# A nanobody against a Bacillota CoA binding domain protein

The nanobody covers a surface of loops, helical segments and a little strand on its target, a CoA binding domain protein from Bacillota. Phenylalanine, proline, valine and leucine side chains lie there among lysines, aspartates and glutamines.

Target sequence: MTIQQALDQKVWAVIGATDKTEKFGYKIYKCLKDHGYEVYPVNPNVAEVDGDKCYSSLSALPVVPAVVDFVVPESAGLAALDECKELGISTVWLQPGADKPSVVEKAHALNLHVIQDCVLVQLP

Starting nanobody sequence: QVQLVETGGGLVQPGGSLRLSCTASGFINEDERSYWVRQAPGKGLEWLSGINYDGSVTSYARSVKGRFTISRDNAKNTLYLQMNSLQPDDTAVYFCVKLEAFDDFEHFAMYWGQGTQVTVSS

Folding the sequences together gives this model.
């Protein structure tokens, strides 16, 4: 799966989305939303992001996303990869800082399609 | 104070080549990502290529894959774009973009150069 193929997918989730507008997780979520994607914020500690319901986990989502965007530290990223595999999610987008070698290696070991890039640059 | 300066633009005939350079002051972050983006007359910004700090991950837009090559020389704090087989629709202002992600993950810095004009005309 190429960057362009992933960006052509309509349904996304952002793990690490947050209601704090200065943080990377908010800006990633807002960028996808403003560009017309069907994007779901996922953060167990947040009720809403930009006025939208925030979900506690990928399994709590009302749909299965085609792409999951990772904006979380290493340990949370490793756990979320297992959840992606269990739910049949095949494409993961690792933002700068979320693409630690251990996370990338595990995603490949799970046969997931891995993108290491930033949505803010791809969707200016 | 971070500054990015693009050089190497100019006028070139169709089928020609140019090498763009982007020199940065003050970057030392190993989590840095570097990109080339262009804006053709009357169009929006178009992402072209990206590279991570050690060069192990590179990416290209479909429109330039096989014709453009991104590279970097970290000792010189310089990012490059080698552009081959240039055509009139490659005419644009080309921007260097650098993104620093911090280990706290919740912050980032994004820097843009002023751009360099590339004109492809017969």
């Amino acid at each position: 799966m190429t960057i362009q193929q992933a960006l052509d997918q309509k349904v996304w989730a952002v793990i690490g989305a947050t209601d704090k507008t200065e943080k990377f997780g908010y800006k990633i979520y807002k960028c996808l939303k403003d560009h017309g994607y069907e994007v779901y914020p996922v953060n167990p500690n947040v009720a809403e992001v930009d006025g939208d319901k925030c979900y506690s986990s990928l399994s709590a989502l009302p749909v299965v996303p085609a792409v999951v965007d990772f904006v979380v530290p290493e340990s949370a990223g490793l756990a979320a990869l297992d959840e992606c595999k269990e739910l049949g999610i095949s494409t993961v987008w690792l933002q700068p800082g979320a693409d630690k070698p251990s996370v990338v290696e595990k995603a490949h070991a799970l046969n997931l399609h891995v993108i290491q890039d930033c949505v803010l640059v791809q969707l200016p | 104070q971070v500054q990015l300066v693009e050089t190497g633009g100019g006028l070139v005939q169709p089928g020609g080549s140019l090498r763009l350079s982007c020199t940065a002051s003050g970057f030392i972050n190993e989590d840095e990502r570097s990109y080339w983006v262009r804006q053709a007359p009357g169009k929006g910004l178009e992402w072209l290529s990206g590279i991570n700090y050690d060069g192990s991950v590179t990416s290209y837009a479909r429109s330039v894959k096989g014709r453009f090559t991104i590279s970097r020389d970290n000792a010189k704090n310089t990012l490059y774009l080698q552009m081959n087989s240039l055509q009139p629709d490659d005419t644009a202002v080309y921007f260097c973009v650098k993104l620093e992600a911090f280990d706290d993950f919740e912050h980032f810095a994004m820097y843009w150069g002023q751009g360099t004009q590339v004109t492809v005309s017969s």

All structures and outcomes here are computed, and no binding has been measured. Residues are numbered sequentially along each chain, without an antibody numbering scheme.

## Round 1: Tyr35 to Pro, Asp103 to Trp

Changing Tyr35 to Pro in CDR1 and Asp103 to Trp in CDR3 reduces predicted binding. In the starting design, Tyr35 hydrogen-bonds to target Asp117 and rests against target Val121, while Asp103 forms a salt bridge with target Lys100. Neither replacement can supply the same polar interaction, and the variant has no reliably modelled position on the target. The starting design stays.

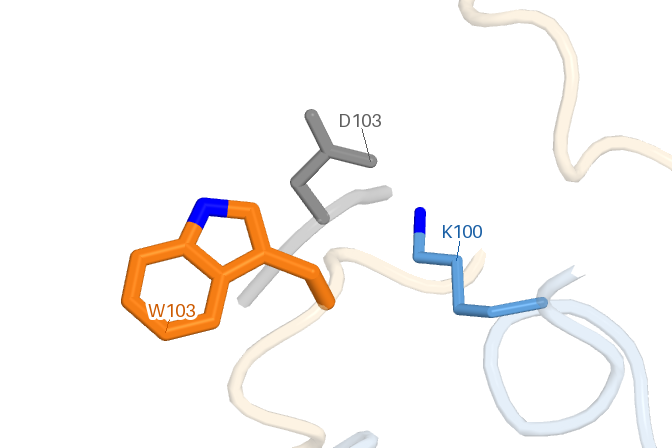
Asp103 to Trp near target Lys100, with the old side chain gray, the new one orange and the target blue. Throughout, dashed lines are the polar contacts of just the one model drawn; a bond that most other predictions lack is treated as absent in the text.

## Round 2: Tyr35 to Asn, Phe108 to Val

Tyr35 to Asn, paired with Phe108 to Val in CDR3, comes out ahead in the prediction. Asn35 keeps the contact with target Val121 but gives up target Asp117. Phe108 lies against target Phe24, Lys27 and Leu120, of which valine reaches only Phe24. Binder Asp103 also loses its salt bridge. These lost contacts do not explain the gain. Both substitutions carry forward.

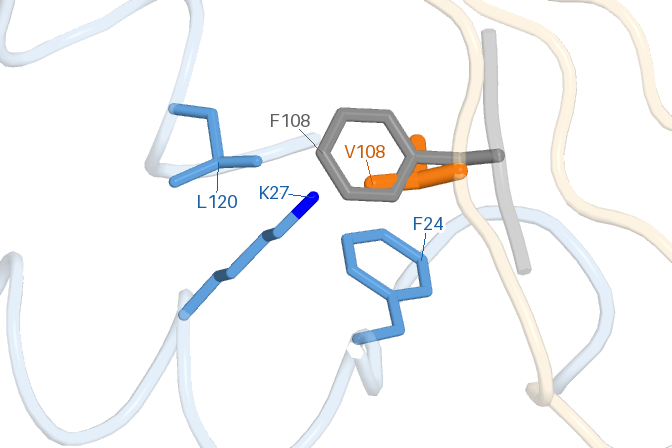
Phe108 to Val beside target Phe24, Lys27 and Leu120.

## Round 3: Leu99 to Glu

Predicted affinity decreases sharply with Leu99 to Glu, at the base of CDR3. Leucine sits against target Cys118 and Val121, whereas the glutamate variant cannot be placed with confidence. A likely reason is the cost of stripping water from a carboxylate to set it on a nonpolar patch. Leu99 stays.

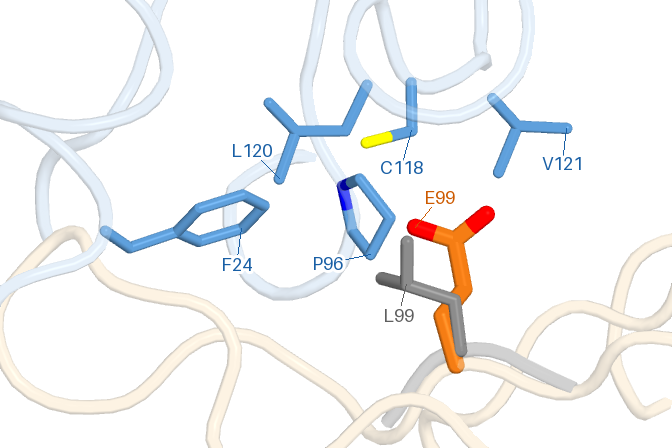
Leu99 to Glu, overlaid on the earlier design's pose, with target Cys118, Leu120 and Val121.

## Round 4: Arg33 to Leu, Phe105 to Val

Together, Arg33 to Leu in CDR1 and Phe105 to Val in CDR3 are predicted to be severely damaging. In the best design so far, Arg33 touches target Pro96, hydrogen-bonds to the backbone of target Gln116 and pairs with target Asp117. Phe105 fits among target Phe24, Val71, Val72, Pro73, Gly97 and Ala98. No dependable complex emerges for the variant, perhaps through loss of the charge, the ring or both. Neither substitution is kept.

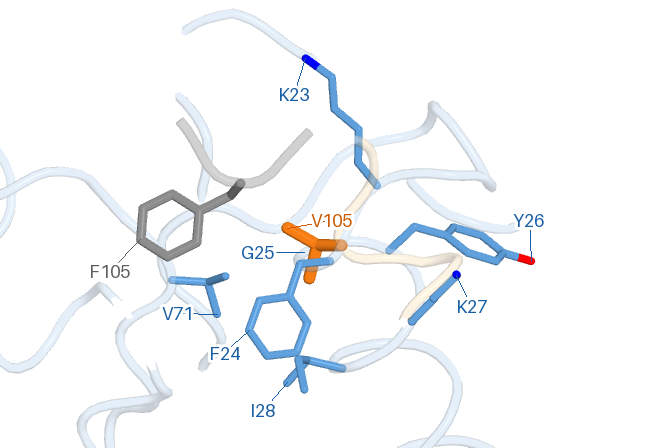
Phe105 to Val, overlaid on the earlier design's pose, near target Phe24 and Val71.

## Round 5: Asp31 to Thr, Leu99 to Trp

The variant with Asp31 to Thr in CDR1 and Leu99 to Trp falls far behind in the prediction and is dropped. Asp31 touches target Gly97 and forms a salt bridge with target Lys100, though close to the like charge of target Asp99. Threonine removes that charge, and tryptophan may be too bulky for leucine's place against target Cys118 and Val121. The variant's placement is uncertain, and neither substitution can be blamed alone.

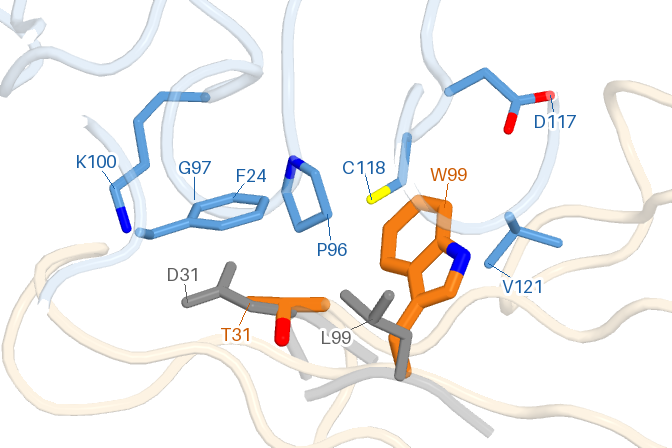
Leu99 to Trp and Asp31 to Thr, with target Gly97, Lys100, Cys118 and Val121.

## Round 6: Ala101 to Val

With Ala101 to Val in CDR3, predicted affinity increases greatly. Both side chains meet target Phe24 and Pro96, but valine's extra methyl groups probably fill the space by these rings more completely. Nearby, binder Leu99, Glu106 and Val108 gain packing with target Leu120, Lys23 and Lys27, respectively, suggesting that the whole loop sits more snugly. Val101 carries forward.

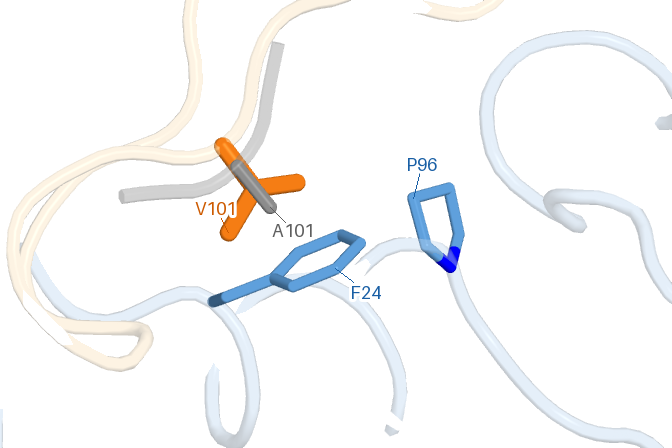
Ala101 to Val against target Phe24 and Pro96.

## Round 7: Asp31 to Asn, Ser59 to Asn

Predicted binding is improved by Asp31 to Asn together with Ser59 to Asn in CDR2. Neutral Asn31 gives up the salt bridge to target Lys100 and only grazes target Pro96 and Gly97. Asn59 keeps serine's hydrogen bond to target Asp117, adds another to the backbone of target Gln116 and reaches target Ile3. The longer amide at position 59 plausibly helps, although its effect is not isolated. Both substitutions join the best design so far.

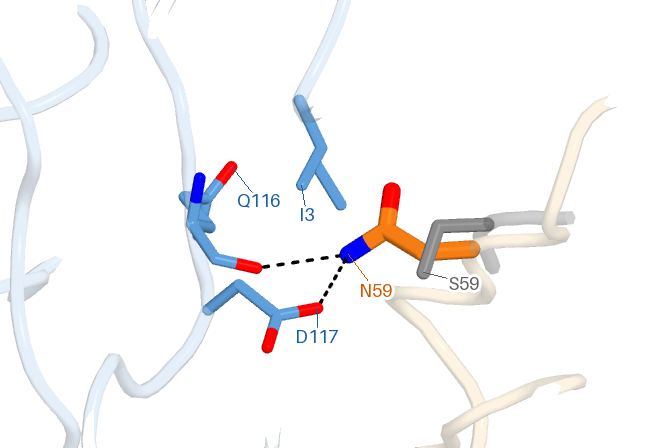
Ser59 to Asn with target Ile3, Gln116 and Asp117.

## Round 8: Val101 to Ala

Returning Val101 to Ala is computed to be strongly unfavorable. Valine lies against target Phe24 and Pro96, while alanine only brushes the proline. Binder Phe105 also loses its backbone hydrogen bond with target Phe24, and Val108 loses contact with target Lys27 and Leu120. This supports the idea that valine helps seat the rest of CDR3, and it is retained.

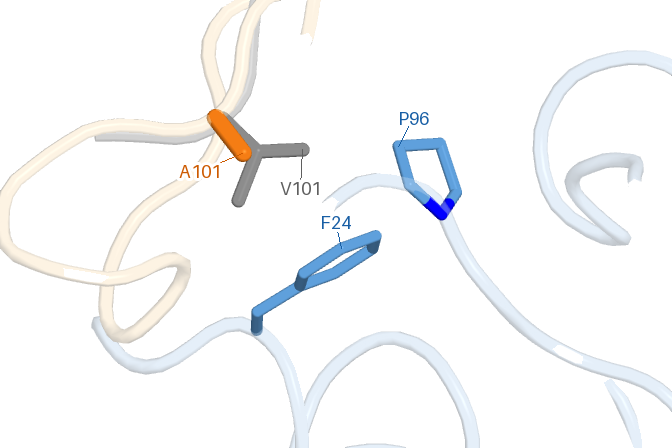
Val101 to Ala beside target Phe24 and Pro96.

## Round 9: Asn59 to Thr, Glu106 to Pro

Asn59 to Thr, combined with Glu106 to Pro in CDR3, decreases predicted affinity. Thr59 makes no lasting contact, so the hydrogen bonds to target Gln116 and Asp117 disappear. Pro106 cannot replace the salt bridge to target Lys23 and only skims target Phe24 and Val71. The nanobody shifts, with Val101 leaving target Phe24 and Val37 meeting target Pro124. Either polar loss could contribute, and the pair is set aside.

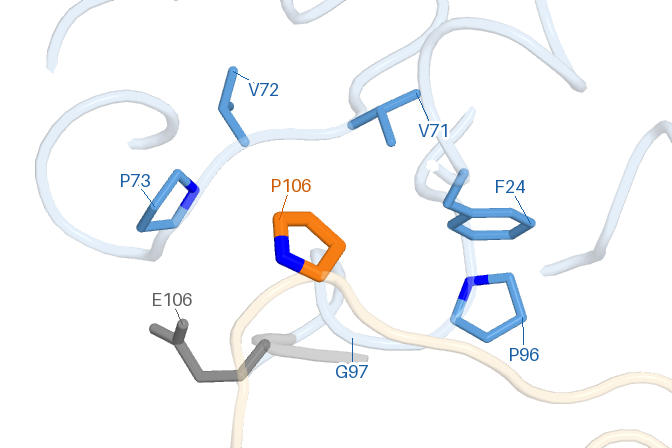
Glu106 to Pro near target Phe24 and Val71, with the old binder overlaid on the new pose.

## Round 10: Asn35 to Trp, Phe105 to Trp

Predicted binding is greatly reduced by Asn35 to Trp and Phe105 to Trp. Asn35 ordinarily touches target Val121, and Phe105 occupies the site between the target loops bearing Phe24, Val71 and Gly97. The larger indole rings may crowd either site, but there is no trustworthy model of the complex to show this. Neither carries forward.

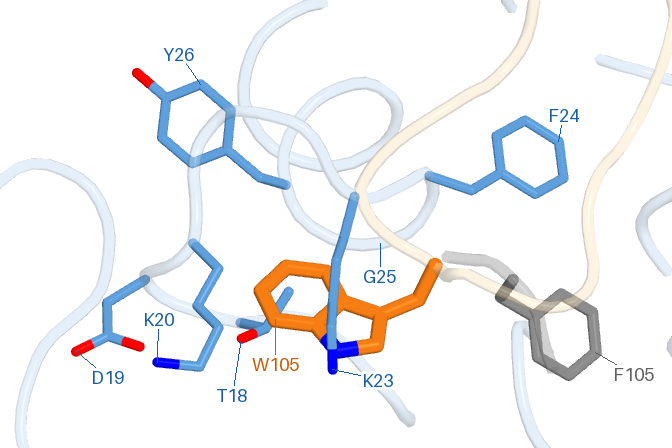
Phe105 to Trp, overlaid on the earlier design's pose, near target Lys23, Phe24 and Gly25.

## Round 11: Val108 to Phe

Restoring the starting residue with Val108 to Phe comes out behind in the prediction. Both side chains contact target Phe24, Lys27 and Leu120, but with the ring present, binder Met110 no longer reaches target Val121. The extra bulk seems to disturb neighboring packing without finding new partners. Val108 stays.

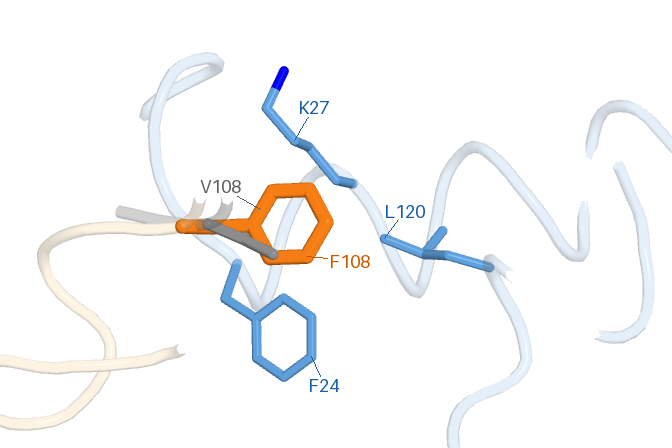
Val108 to Phe against target Phe24, Lys27 and Leu120.

## Round 12: Asn31 to Ser, Phe105 to Tyr

Asn31 to Ser with Phe105 to Tyr leaves predicted binding essentially unchanged. Position 31 goes from a marginal contact to none that persists. Tyr105 holds on to target Val71, Val72, Pro73 and Gly97 but loses target Phe24 and Ala98. Other contacts rearrange, and gains such as a salt bridge from binder Asp104 to target Lys100 may offset the losses. The best design so far stands.

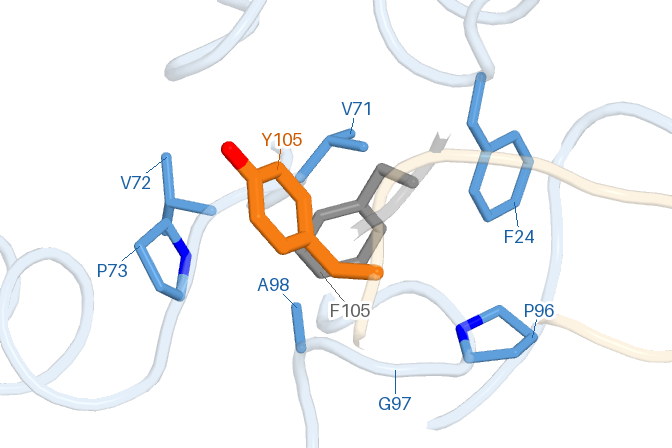
Phe105 to Tyr among target Phe24, Val71, Val72, Pro73 and Gly97.

## Round 13: Asn35 to Ile

On its own, Asn35 to Ile is computed to be unfavorable. Isoleucine touches target Val121 as asparagine does, but binder Met110 loses that same partner, and framework Leu45 parts from target Pro124. The branched side chain may fit poorly, even though its nonpolar character would seem to suit a neighboring valine. Asn35 is retained.

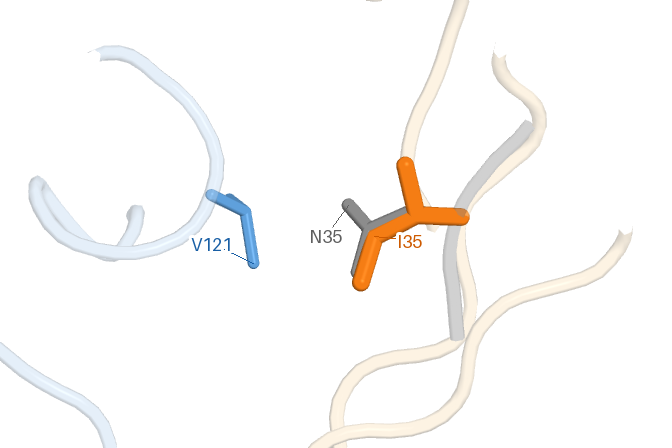
Asn35 to Ile next to target Val121.

## Round 14: Glu106 to Tyr, Val108 to Tyr

A large decrease in predicted affinity follows Glu106 to Tyr and Val108 to Tyr. Tyr106 still lies along target Lys23 but cannot form the salt bridge. Tyr108 keeps valine's partners, yet binder Leu99 loses target Leu120 and Val121, and the backbone hydrogen bond between Phe105 and target Phe24 breaks. Bulk at position 108 may again unsettle the loop, with the missing charge possibly adding to the cost. Both are discarded.

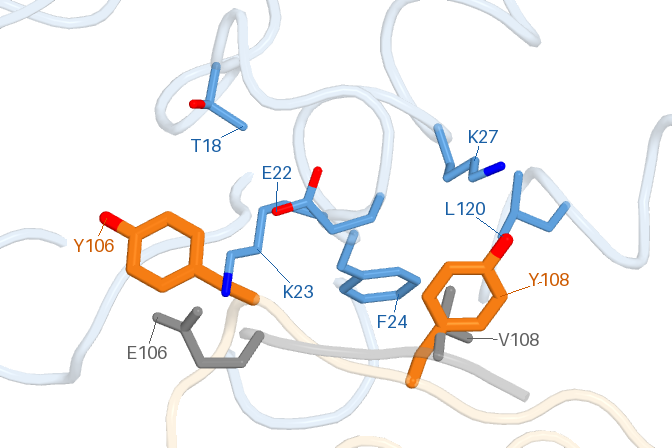
Val108 to Tyr and Glu106 to Tyr, with target Lys23, Phe24, Lys27 and Leu120.

## Round 15: Leu99 to Asn

Leu99 to Asn is predicted to be highly damaging. Leucine spans target Cys118, Leu120 and Val121, whereas asparagine keeps only the cysteine, and binder Met110 also loses target Val121. Since a neutral amide fares badly here, as glutamate does, the patch appears to need a nonpolar partner. Leu99 remains.

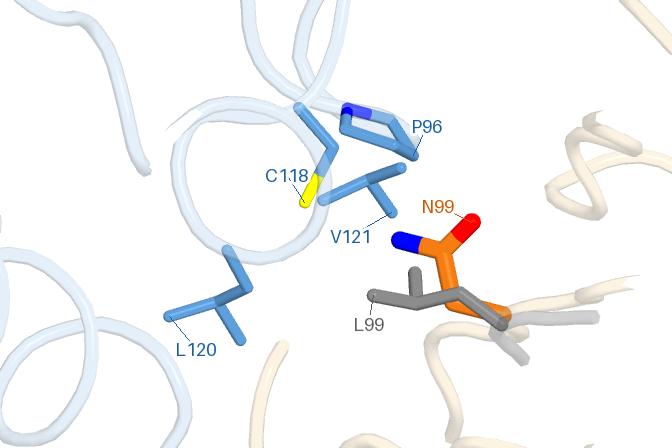
Leu99 to Asn with target Pro96, Cys118, Leu120 and Val121.

## Round 16: Thr58 to Lys, Met110 to Ile

Thr58 to Lys in CDR2 and Met110 to Ile in CDR3 are predicted to be tolerated, with no clear gain or loss. Neither residue at position 58 engages the target consistently. Ile110 keeps methionine's contact with target Leu120 but not with target Val121, while binder Leu99 picks up target Pro96. The nonpolar contacts may roughly balance, and the pair is not carried forward.

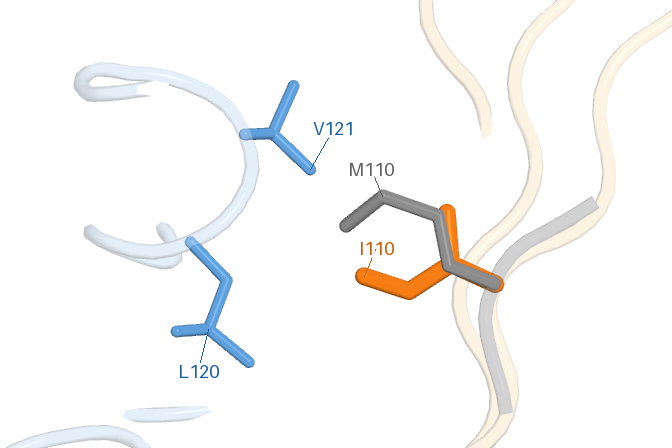
Met110 to Ile beside target Leu120 and Val121.

## Round 17: Phe105 to Glu, Met110 to Leu

Combining Phe105 to Glu with Met110 to Leu reduces predicted binding. Glu105 gains a salt bridge to target Lys100 but retains only target Gly97 among the ring's partners. Leu110 makes just glancing contact with target Leu120 and Val121. The loop rearranges, and binder Glu106 takes over the backbone hydrogen bond with target Phe24. The new charge pair apparently cannot make up for the lost packing, and neither substitution is kept.

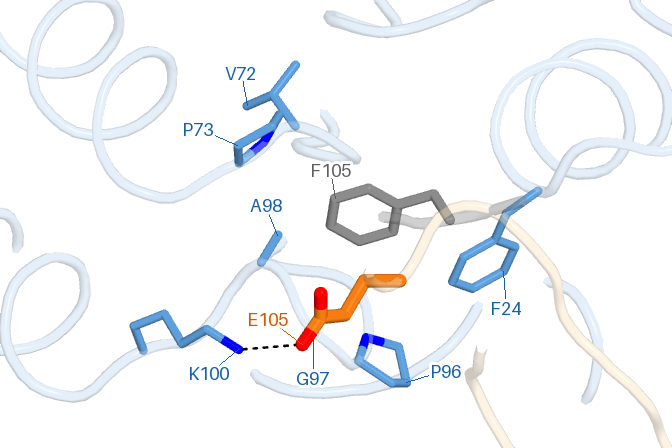
Phe105 to Glu with target Phe24, Pro73, Gly97 and Lys100.

## The final design

The best design overall comes from round 7 and is far ahead of the start in the prediction. It carries Asp31 to Asn, Tyr35 to Asn, Ser59 to Asn, Ala101 to Val and Phe108 to Val, and its interface is modelled with confidence.

Final nanobody sequence: QVQLVETGGGLVQPGGSLRLSCTASGFINENERSNWVRQAPGKGLEWLSGINYDGSVTNYARSVKGRFTISRDNAKNTLYLQMNSLQPDDTAVYFCVKLEVFDDFEHVAMYWGQGTQVTVSS

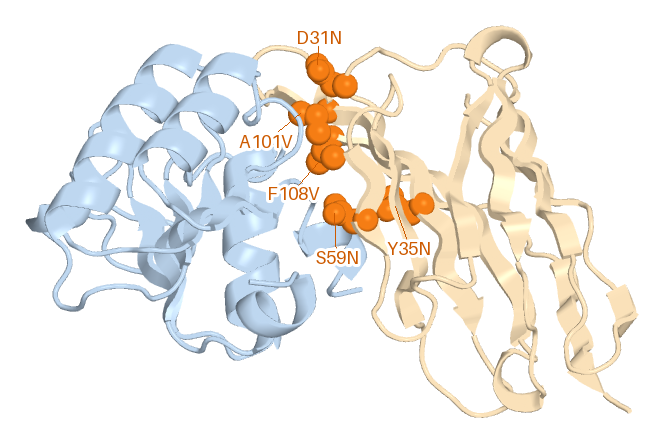
The final complex, with the target pale blue, the binder pale orange and the side chains that differ from the start as orange spheres.

## What this target wants from a binder

The predictions favor a CDR3 with nonpolar side chains of well-matched size. Single substitutions give the clearest support to Leu99 against target Cys118, Leu120 and Val121, to Val101 against target Phe24 and Pro96, and to compact Val108 against target Phe24, Lys27 and Leu120. Paired substitutions suggest phenylalanine or tyrosine at binder position 105, facing target Val71 to Pro73 and Gly97, and methionine or isoleucine at position 110.

Around this core, the favored design places polar groups against matching partners. Asn59 hydrogen-bonds to target Gln116 and Asp117, Glu106 pairs with target Lys23, and Arg33 pairs with target Asp99, although none of these is tested alone. Asparagine is preferred to isoleucine at binder position 35, while positions 31 and 58 appear more permissive.

The predictions argue against a polar or charged residue at binder position 99, alanine at 101 and an aromatic ring at 108. Less directly, they disfavor tryptophan at 35, 99 or 105 and loss of the ring at 105. On this surface, they favor side chains that fill the available space while leaving their neighbors' contacts intact.